Designing a minibinder against an 8-oxo-dGTP diphosphatase

The starting design is a 93-residue minibinder that lies against strands and loops of an 8-oxo-dGTP diphosphatase from Desulfomicrobiaceae. Every structure and binding outcome here is a computed prediction, with no assay behind it.

Target sequence: MSAGIEAHVMLVVAGILARRGPEIFLARRPERKRLGGLWEFPGGKVDAGEGLHAALSRELTEELGITVRAACLWKSVEKRDRDSVLRLAVFHVASWEGEPVPREGQHVGWFSPRQALELPLVDVDAALLAELVRQHDQEGVWPFFCTG

Starting design: EEESFSMVFFKDGKVFKLEFEKAFQIFDKNDNVRFRFILRDKNGEKKTYDLTVDQIYEILEKLEGKGVDPEDADFSDPEQKALEIDLFEKYSQ

The predicted pose of the binder on its target:
């Protein structure tokens, strides 16, 4: 029927929020959902016709009640499965207004990079976190790079 | 190869760009956030500029006021790049 004929592309945005420590903000997927109980960077699907930055702002407002003031695209990741392609655009959220609080009943928290690496993370998010930690160790300051 | 990076900012529903070689988040002991940018000046020399978000917005407003379209900024254009460098110099000193 449809296997191998045309891949369905799902666009997702995620935001890296950092504060002094440094500490990063992560959210745990609800137990009843796919990959429930695993931690991830907050974010969500891009709506049809929506720009990536608009999607990021909307998702973080919906999930956490914050207003994104500035964000920088850090990395785009593509993961292919049999009939689908996930495209994840990951942003450093440079500035926001408000305190991130769970608005959807999810568990959330601020973690040092070392603490975050010990969490049961979604595999893509674990790889992203490992790269951030590697860059932090290399540079001595929290990285804020954008892929052009 | 090329090591240019972009930071994209939201203001009034518009997207603005700045270009730099590297940027870092700097956290002070009072939880104030500054951003450290590394760019090359007119002489090709690496310079470091530490800016607050408000200072970054001032740079973006000046770029727009000088006719740099916020959604079409092109920092491979020598004139737009020179303007960006001048504004970083002004607001980081």
């Amino acid at each position: 029927m449809s296997a191998g004929i045309e891949a369905h592309v799902m666009l997702v945005v995620a935001g890296i929020l950092a504060r002094r420590g440094p500490e990063i903000f992560l959210a745990r997927r609800p137990e009843r959902k796919r990959l429930g109980g695993l931690w991830e960077f907050p974010g969500g699907k891009v709506d049809a016709g929506e720009g990536l930055h608009a999607a990021l702002s909307r998702e973080l407002t919906e999930e956490l009640g914050i207003t994104v003031r500035a964000a920088c695209l850090w990395k785009s990741v593509e993961k292919r499965d049999r009939d689908s392609v996930l495209r994840l655009a990951v942003f450093h959220v440079a500035s926001w207004e408000g305190e991130p609080v769970p608005r959807e009943g999810q568990h959330v928290g601020w973690f040092s990079p070392r603490q975050a690496l010990e969490l049961p993370l979604v595999d893509v998010d674990a790889a992203l976190l490992a790269e951030l930690v590697r860059q932090h160790d290399q540079e001595g300051v929290w990285p804020f790079f954008c892929t052009g | 190869e090329e090591e240019s990076f972009s930071m994209v900012f939201f203001k009034d529903g518009k997207v603005f760009k700045l270009e730099f070689e590297k940027a870092f988040q700097i956290f002070d002991k009072n939880d104030n956030v500054r951003f450290r940018f590394i760019l090359r000046d007119k002489n090709g020399e690496k310079k470091t500029y530490d800016l607050t978000v408000d200072q970054i917005y001032e740079i973006l407003e000046k770029l727009e006021g000088k006719g740099v379209d916020p959604e079409d900024a092109d920092f491979s254009d020598p004139e737009q790049k020179a303007l960006e460098i001048d504004l970083f110099e002004k607001y980081s000193q």

The binder's first strand pairs with the target through backbone hydrogen bonds from V8 and F10 to target A71 and R69. Its third strand follows the target loop around W142 and F144. Binder D31 and D54 form salt bridges with target R20 and R69, respectively.

1. What happens with F10D, Q25T, K42A and Y57L? Binder F10 covers target H53 and V68, Q25 lies along W142 and F144, Y57 meets R69, and K42 has no partner. Result: Predicted binding is reduced. D10 loses the backbone bond to target R69, T25 keeps only W142, and L57 just grazes R69. A small carboxylate probably cannot replace the ring's nonpolar surface.

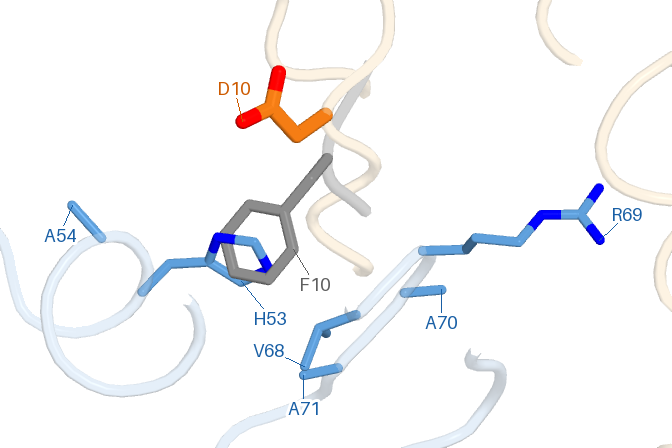
F10D near target H53, V68 and R69, with the old side chain gray, the new one orange and target residues blue. In every panel, a dashed line is a polar contact in that particular model; some don't hold up in repeat predictions, and the text doesn't count them.

2. How do S4Y, V8F, A23F and D28E fare? Binder V8 and A23 bond to the backbone of target A71 and F144, D28 brushes R20, and S4 is free. Result: The design is far inferior by the score. No reliable pose emerges, so crowding of the paired strands by the new rings is only a guess.

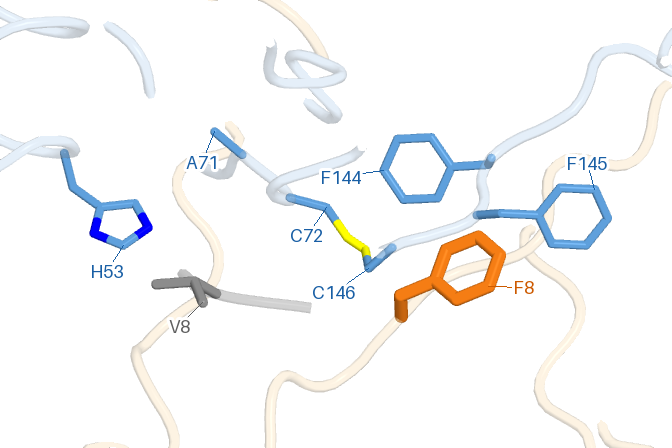
V8F laid onto the earlier pose, near target H53 and A71.

3. What about E1D, F27Y and Y57I? Binder F27 rests on target A18, R19 and R20, Y57 packs against R69 and bonds to its backbone, and E1 touches nothing. Result: Predicted affinity is much higher, and this becomes the running best. Y27 lies on target R20 and P143, while I57 hardly reaches R69. The third strand's pairing moves along the target loop, with binder A23 now bonded to C146 and Q25 to F144. Tyrosine may suit a partly polar site beside arginine, but no change can be credited alone.

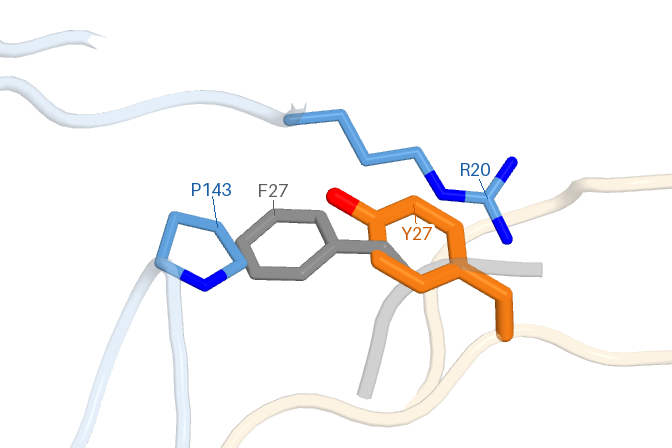
F27Y beside target R20 and P143, with the old binder laid onto the new pose.

4. Where do V15E, Q25L and A73L lead? Binder Q25 contacts target P143 and F144, while V15 and A73 have no steady partners. Result: The combination is computed to be strongly unfavorable. L25 meets target A94 and F144 without the backbone bond, and E15 grazes H53 and A54. The cost could lie in that lost bond, the new charge or the binder's own fold.

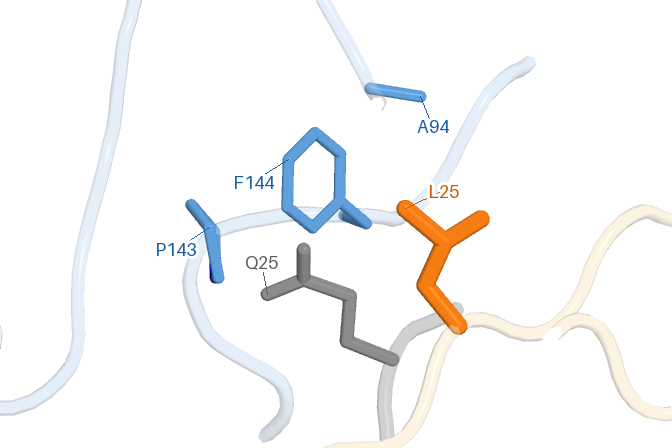
Q25L among target A94, P143 and F144.

5. What follows from F20P, Q25R, Y27A and F35W? Binder F20 touches target C146, Q25 meets P143 and F144, Y27 covers R20 and P143, and F35 spans A94, S95 and F144. Result: Predicted affinity is lower. P20 and A27 lose contact, R25 skims target F144, and W35 keeps only A94. Thinner packing across the sheet is the likely cause.

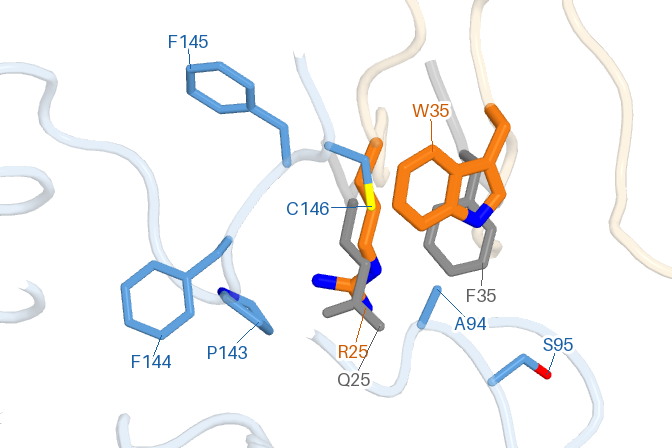
Q25R and F35W near target A94, S95, P143 and F144.

6. How does the design respond to V8Y, K22L, D31Y and I57G? Binder V8 meets target H53 and A71, K22 lies on F145, D31 pairs with R20, and I57 brushes R69. Result: Predicted binding is sharply reduced. Y8 preserves its contacts, L22 and G57 make none, and Y31 rests on target R20 without a salt bridge. Losing that charge pair may matter, and glycine may loosen the binder's helix.

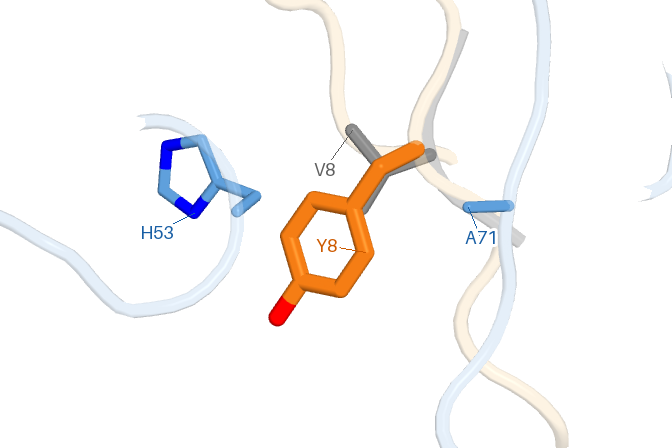
V8Y beside target H53 and A71.

7. What do F9I, E21R, F24L and Q25K bring? Binder F9 sits on target A70, E21 brushes T147, F24 covers V141 and F145, and Q25 meets P143 and F144. Result: This design is inferior by the score. K25 bonds to the backbone of target A18 and A94, but I9 and L24 make only glancing contacts and R21 none. The new bonds apparently do not repay the lost aromatic packing.

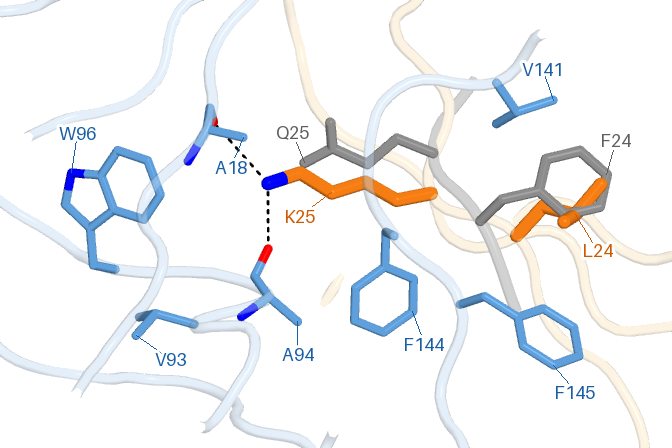
Q25K and F24L near target A18, A94, V141 and F144.

8. And A23S, F35Y and V53G? Binder A23 bonds to the backbone of target C146, F35 covers A94, S95 and F144, and V53 packs against R69. Result: These changes are computed to be very unfavorable, and no dependable pose remains. Added hydroxyls at a largely nonpolar face, or glycine in the helix, could be responsible, but there are no contacts to decide it.

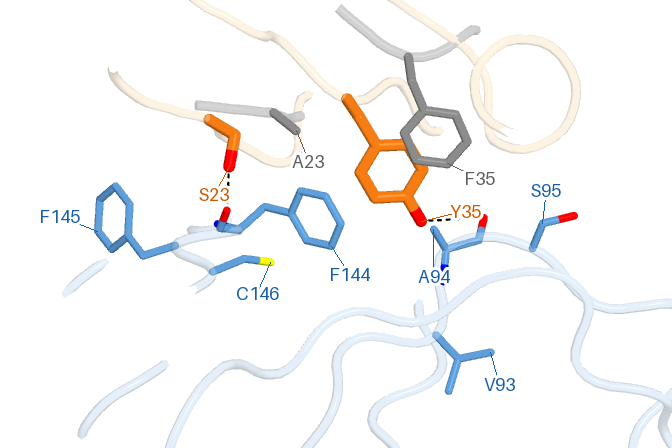
F35Y and A23S near target A94, S95, F144 and C146.

9. What comes of F9Y, Q25V and V53I? Binder F9 rests on target A70, Q25 on P143 and F144, and V53 on R69. Result: Predicted affinity is much lower. Y9 moves to target R69, I53 to S95, and V25 bonds to W142. The third strand seems to slip back toward its starting alignment, which may undo the earlier gain.

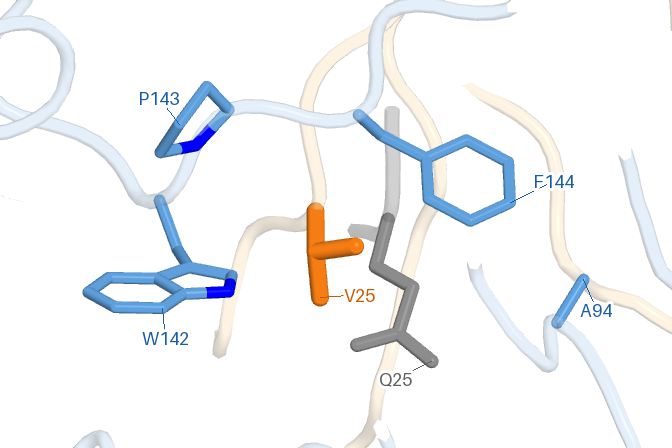
Q25V near target W142, P143 and F144.

10. What is the effect of F5L, M7S, V8M and F35Y? Binder F5 covers target T147 and G148, M7 reaches A70, C72, A94 and F144, V8 meets H53 and A71, and F35 spans A94, S95 and F144. Result: By the score, the design is far inferior. The pose shifts and the first strand loses its backbone bonds to target A71 and R69, although Y35 bonds to A94. Serine is probably too short and polar for the space methionine fills.

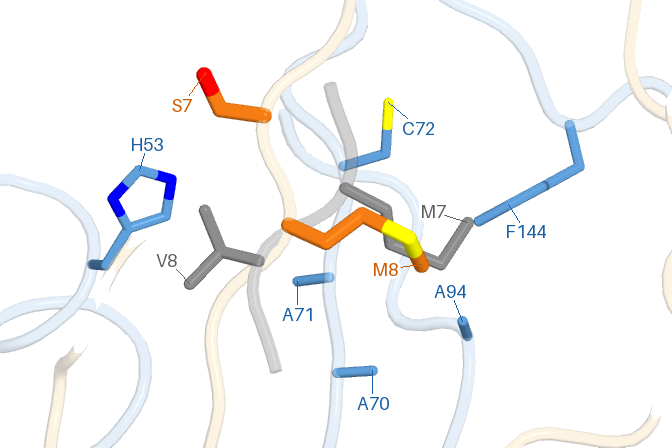
M7S and V8M near target H53, A71, C72 and F144.

11. How do F9V, F20Y, E21T and V53W perform? Binder F9 touches target A70, F20 meets C146, E21 brushes T147, and V53 lies on R69. Result: Predicted binding is greatly reduced. W53 spreads over target R69, A70 and S95, while V9 and Y20 retain only light contacts and T21 none. Bulk in one place seemingly cannot offset looser packing elsewhere.

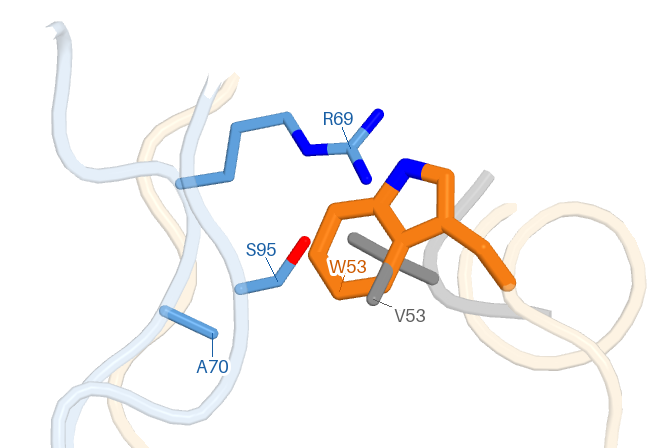
V53W against target R69, A70 and S95.

12. What happens with M7K, A23L, F24I and Q25L? Binder M7 sits among target A70, C72, A94 and F144, while A23, F24 and Q25 follow the loop from V141 to C146. Result: The set is computed to be highly unfavorable. The pose moves, K7 only skims the target, and binder positions 8, 23 and 25 lose their backbone bonds. A charge probably fits poorly in methionine's nonpolar site.

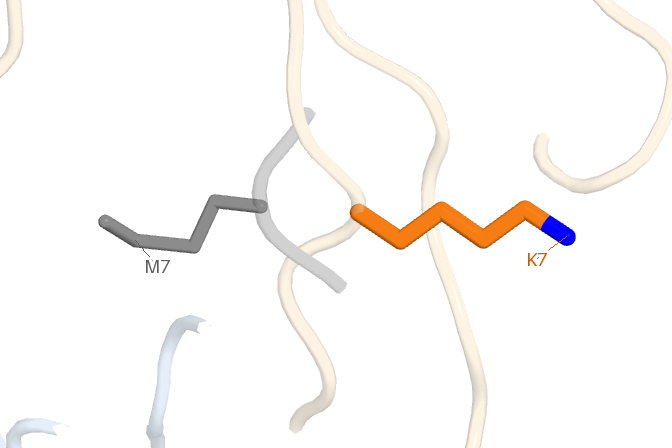
M7K with the old binder laid onto the new pose, and no target residue close enough to draw.

13. What about F5M, S6D, F24L and D54I? Binder F5 covers target T147 and G148, S6 brushes A71 to L73, F24 lies on V141 and F145, and D54 pairs with R69. Result: Predicted affinity is far lower. M5, D6 and L24 make only faint contacts, and I54 cannot form the salt bridge. Both the missing rings and the missing charge pair plausibly contribute.

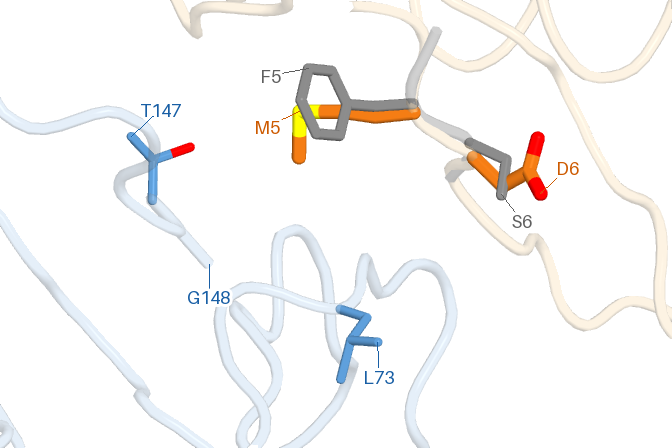
F5M and S6D near target L73, T147 and G148.

14. Where do M7S, F10L, Y27F and F35M take the design? Binder M7 and F35 share target A94 and F144, F10 covers H53, V68 and R69, and Y27 meets R20 and P143. Result: It is inferior by the score, by a wide margin. The pose shifts, S7 and L10 hardly engage, F27 returns to target A18, R19 and R20, and M35 keeps only F144. The smaller side chains likely leave the central patch underfilled.

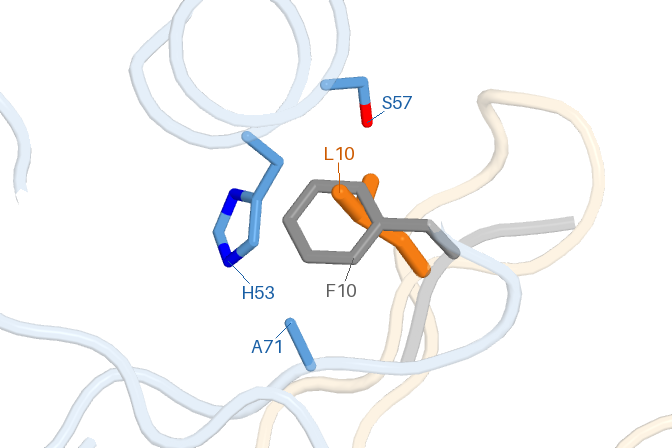
F10L near target H53, S57 and A71, with the old binder laid onto the new pose.

15. What do F5L, A23F and Y27T do? Binder F5 rests on target T147 and G148, A23 bonds to C146, and Y27 covers R20 and P143. Result: Predicted binding is strongly reduced. In an altered pose, L5 and F23 have no steady partners and T27 just grazes target F145. The binder appears to lose its hold along this loop.

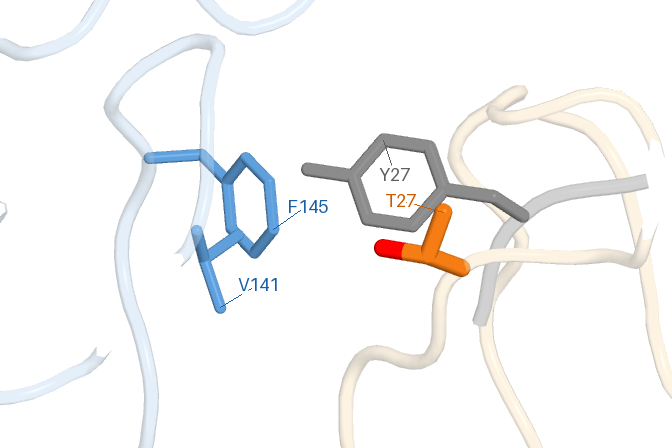
Y27T near target V141 and F145, with the old binder laid onto the new pose.

16. How do E21D, Q25L, Q55K and F75M fare? Binder E21 brushes target T147, Q25 packs on P143 and F144 with a backbone bond to the latter, and Q55 and F75 have no partners. Result: Predicted binding is improved, giving a new running best. L25 nestles against target P143 and F145, D21 brushes C146, and binder F10 gains target A70. Leucine plausibly suits these nonpolar rings, yet Q25L also appears in designs 4 and 12, so the accompanying changes evidently matter.

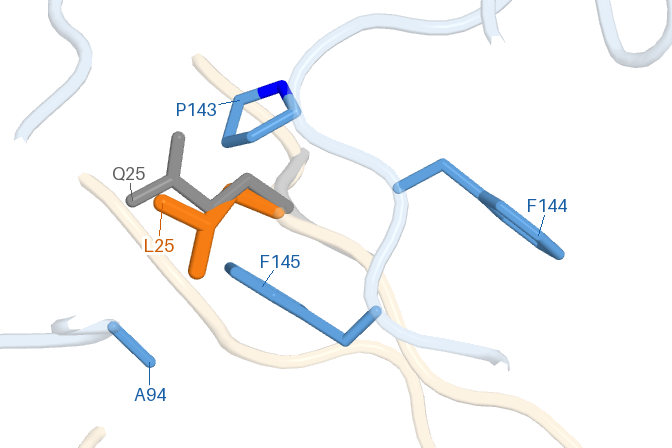
Q25L beside target P143, F144 and F145.

17. What follows from V15E, F24E and K29E? Binder F24 covers target V141 and F144, K29 brushes R20, and V15 is free. Result: The changes are computed to be unfavorable. E24 and E15 only graze the target, E29 loses touch, and binder K22 loses its salt bridge to target E139. Glutamate is probably a poor partner for the nonpolar loop.

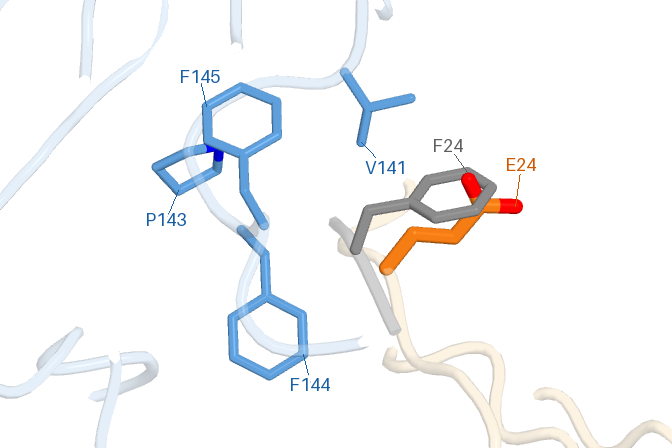
F24E near target V141 and F144.

Design 16 is the best overall, with a confidently modelled interface and much higher predicted affinity than the start. It carries E1D, F27Y and Y57I from design 3, plus E21D, Q25L, Q55K and F75M.

Final design: DEESFSMVFFKDGKVFKLEFDKAFLIYDKNDNVRFRFILRDKNGEKKTYDLTVDKIIEILEKLEGKGVDPEDADMSDPEQKALEIDLFEKYSQ

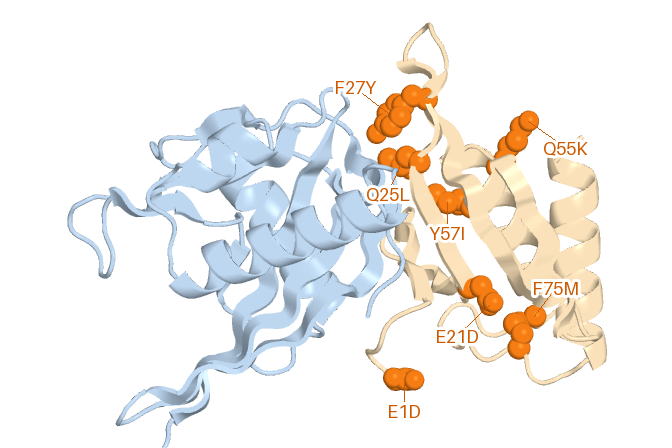
The final complex, with the target pale blue, the binder pale orange and side chains that differ from the start as orange spheres.

What does this target want? Since changes always come in groups, each preference is an inference. The predictions favor a binder strand paired with target R69 and A71, with compact V8 and aromatic F9 and F10. They favor nonpolar M7 and F35 around target A94. Along the target loop from V141 to C146, they favor small A23, aromatic F5 and F24, and, in this setting, L25. Binder Y27 rests on target R20 and P143, and V53 on target R69. Charge belongs around this core, where binder D31, D54 and K22 pair with target R20, R69 and E139, respectively. The predictions argue against charged or small polar residues at binder positions 7, 10 and 24, bulk at 8 and 23, shrinking the interface rings, glycine in the binder's first helix, and giving up the salt bridges to the arginines.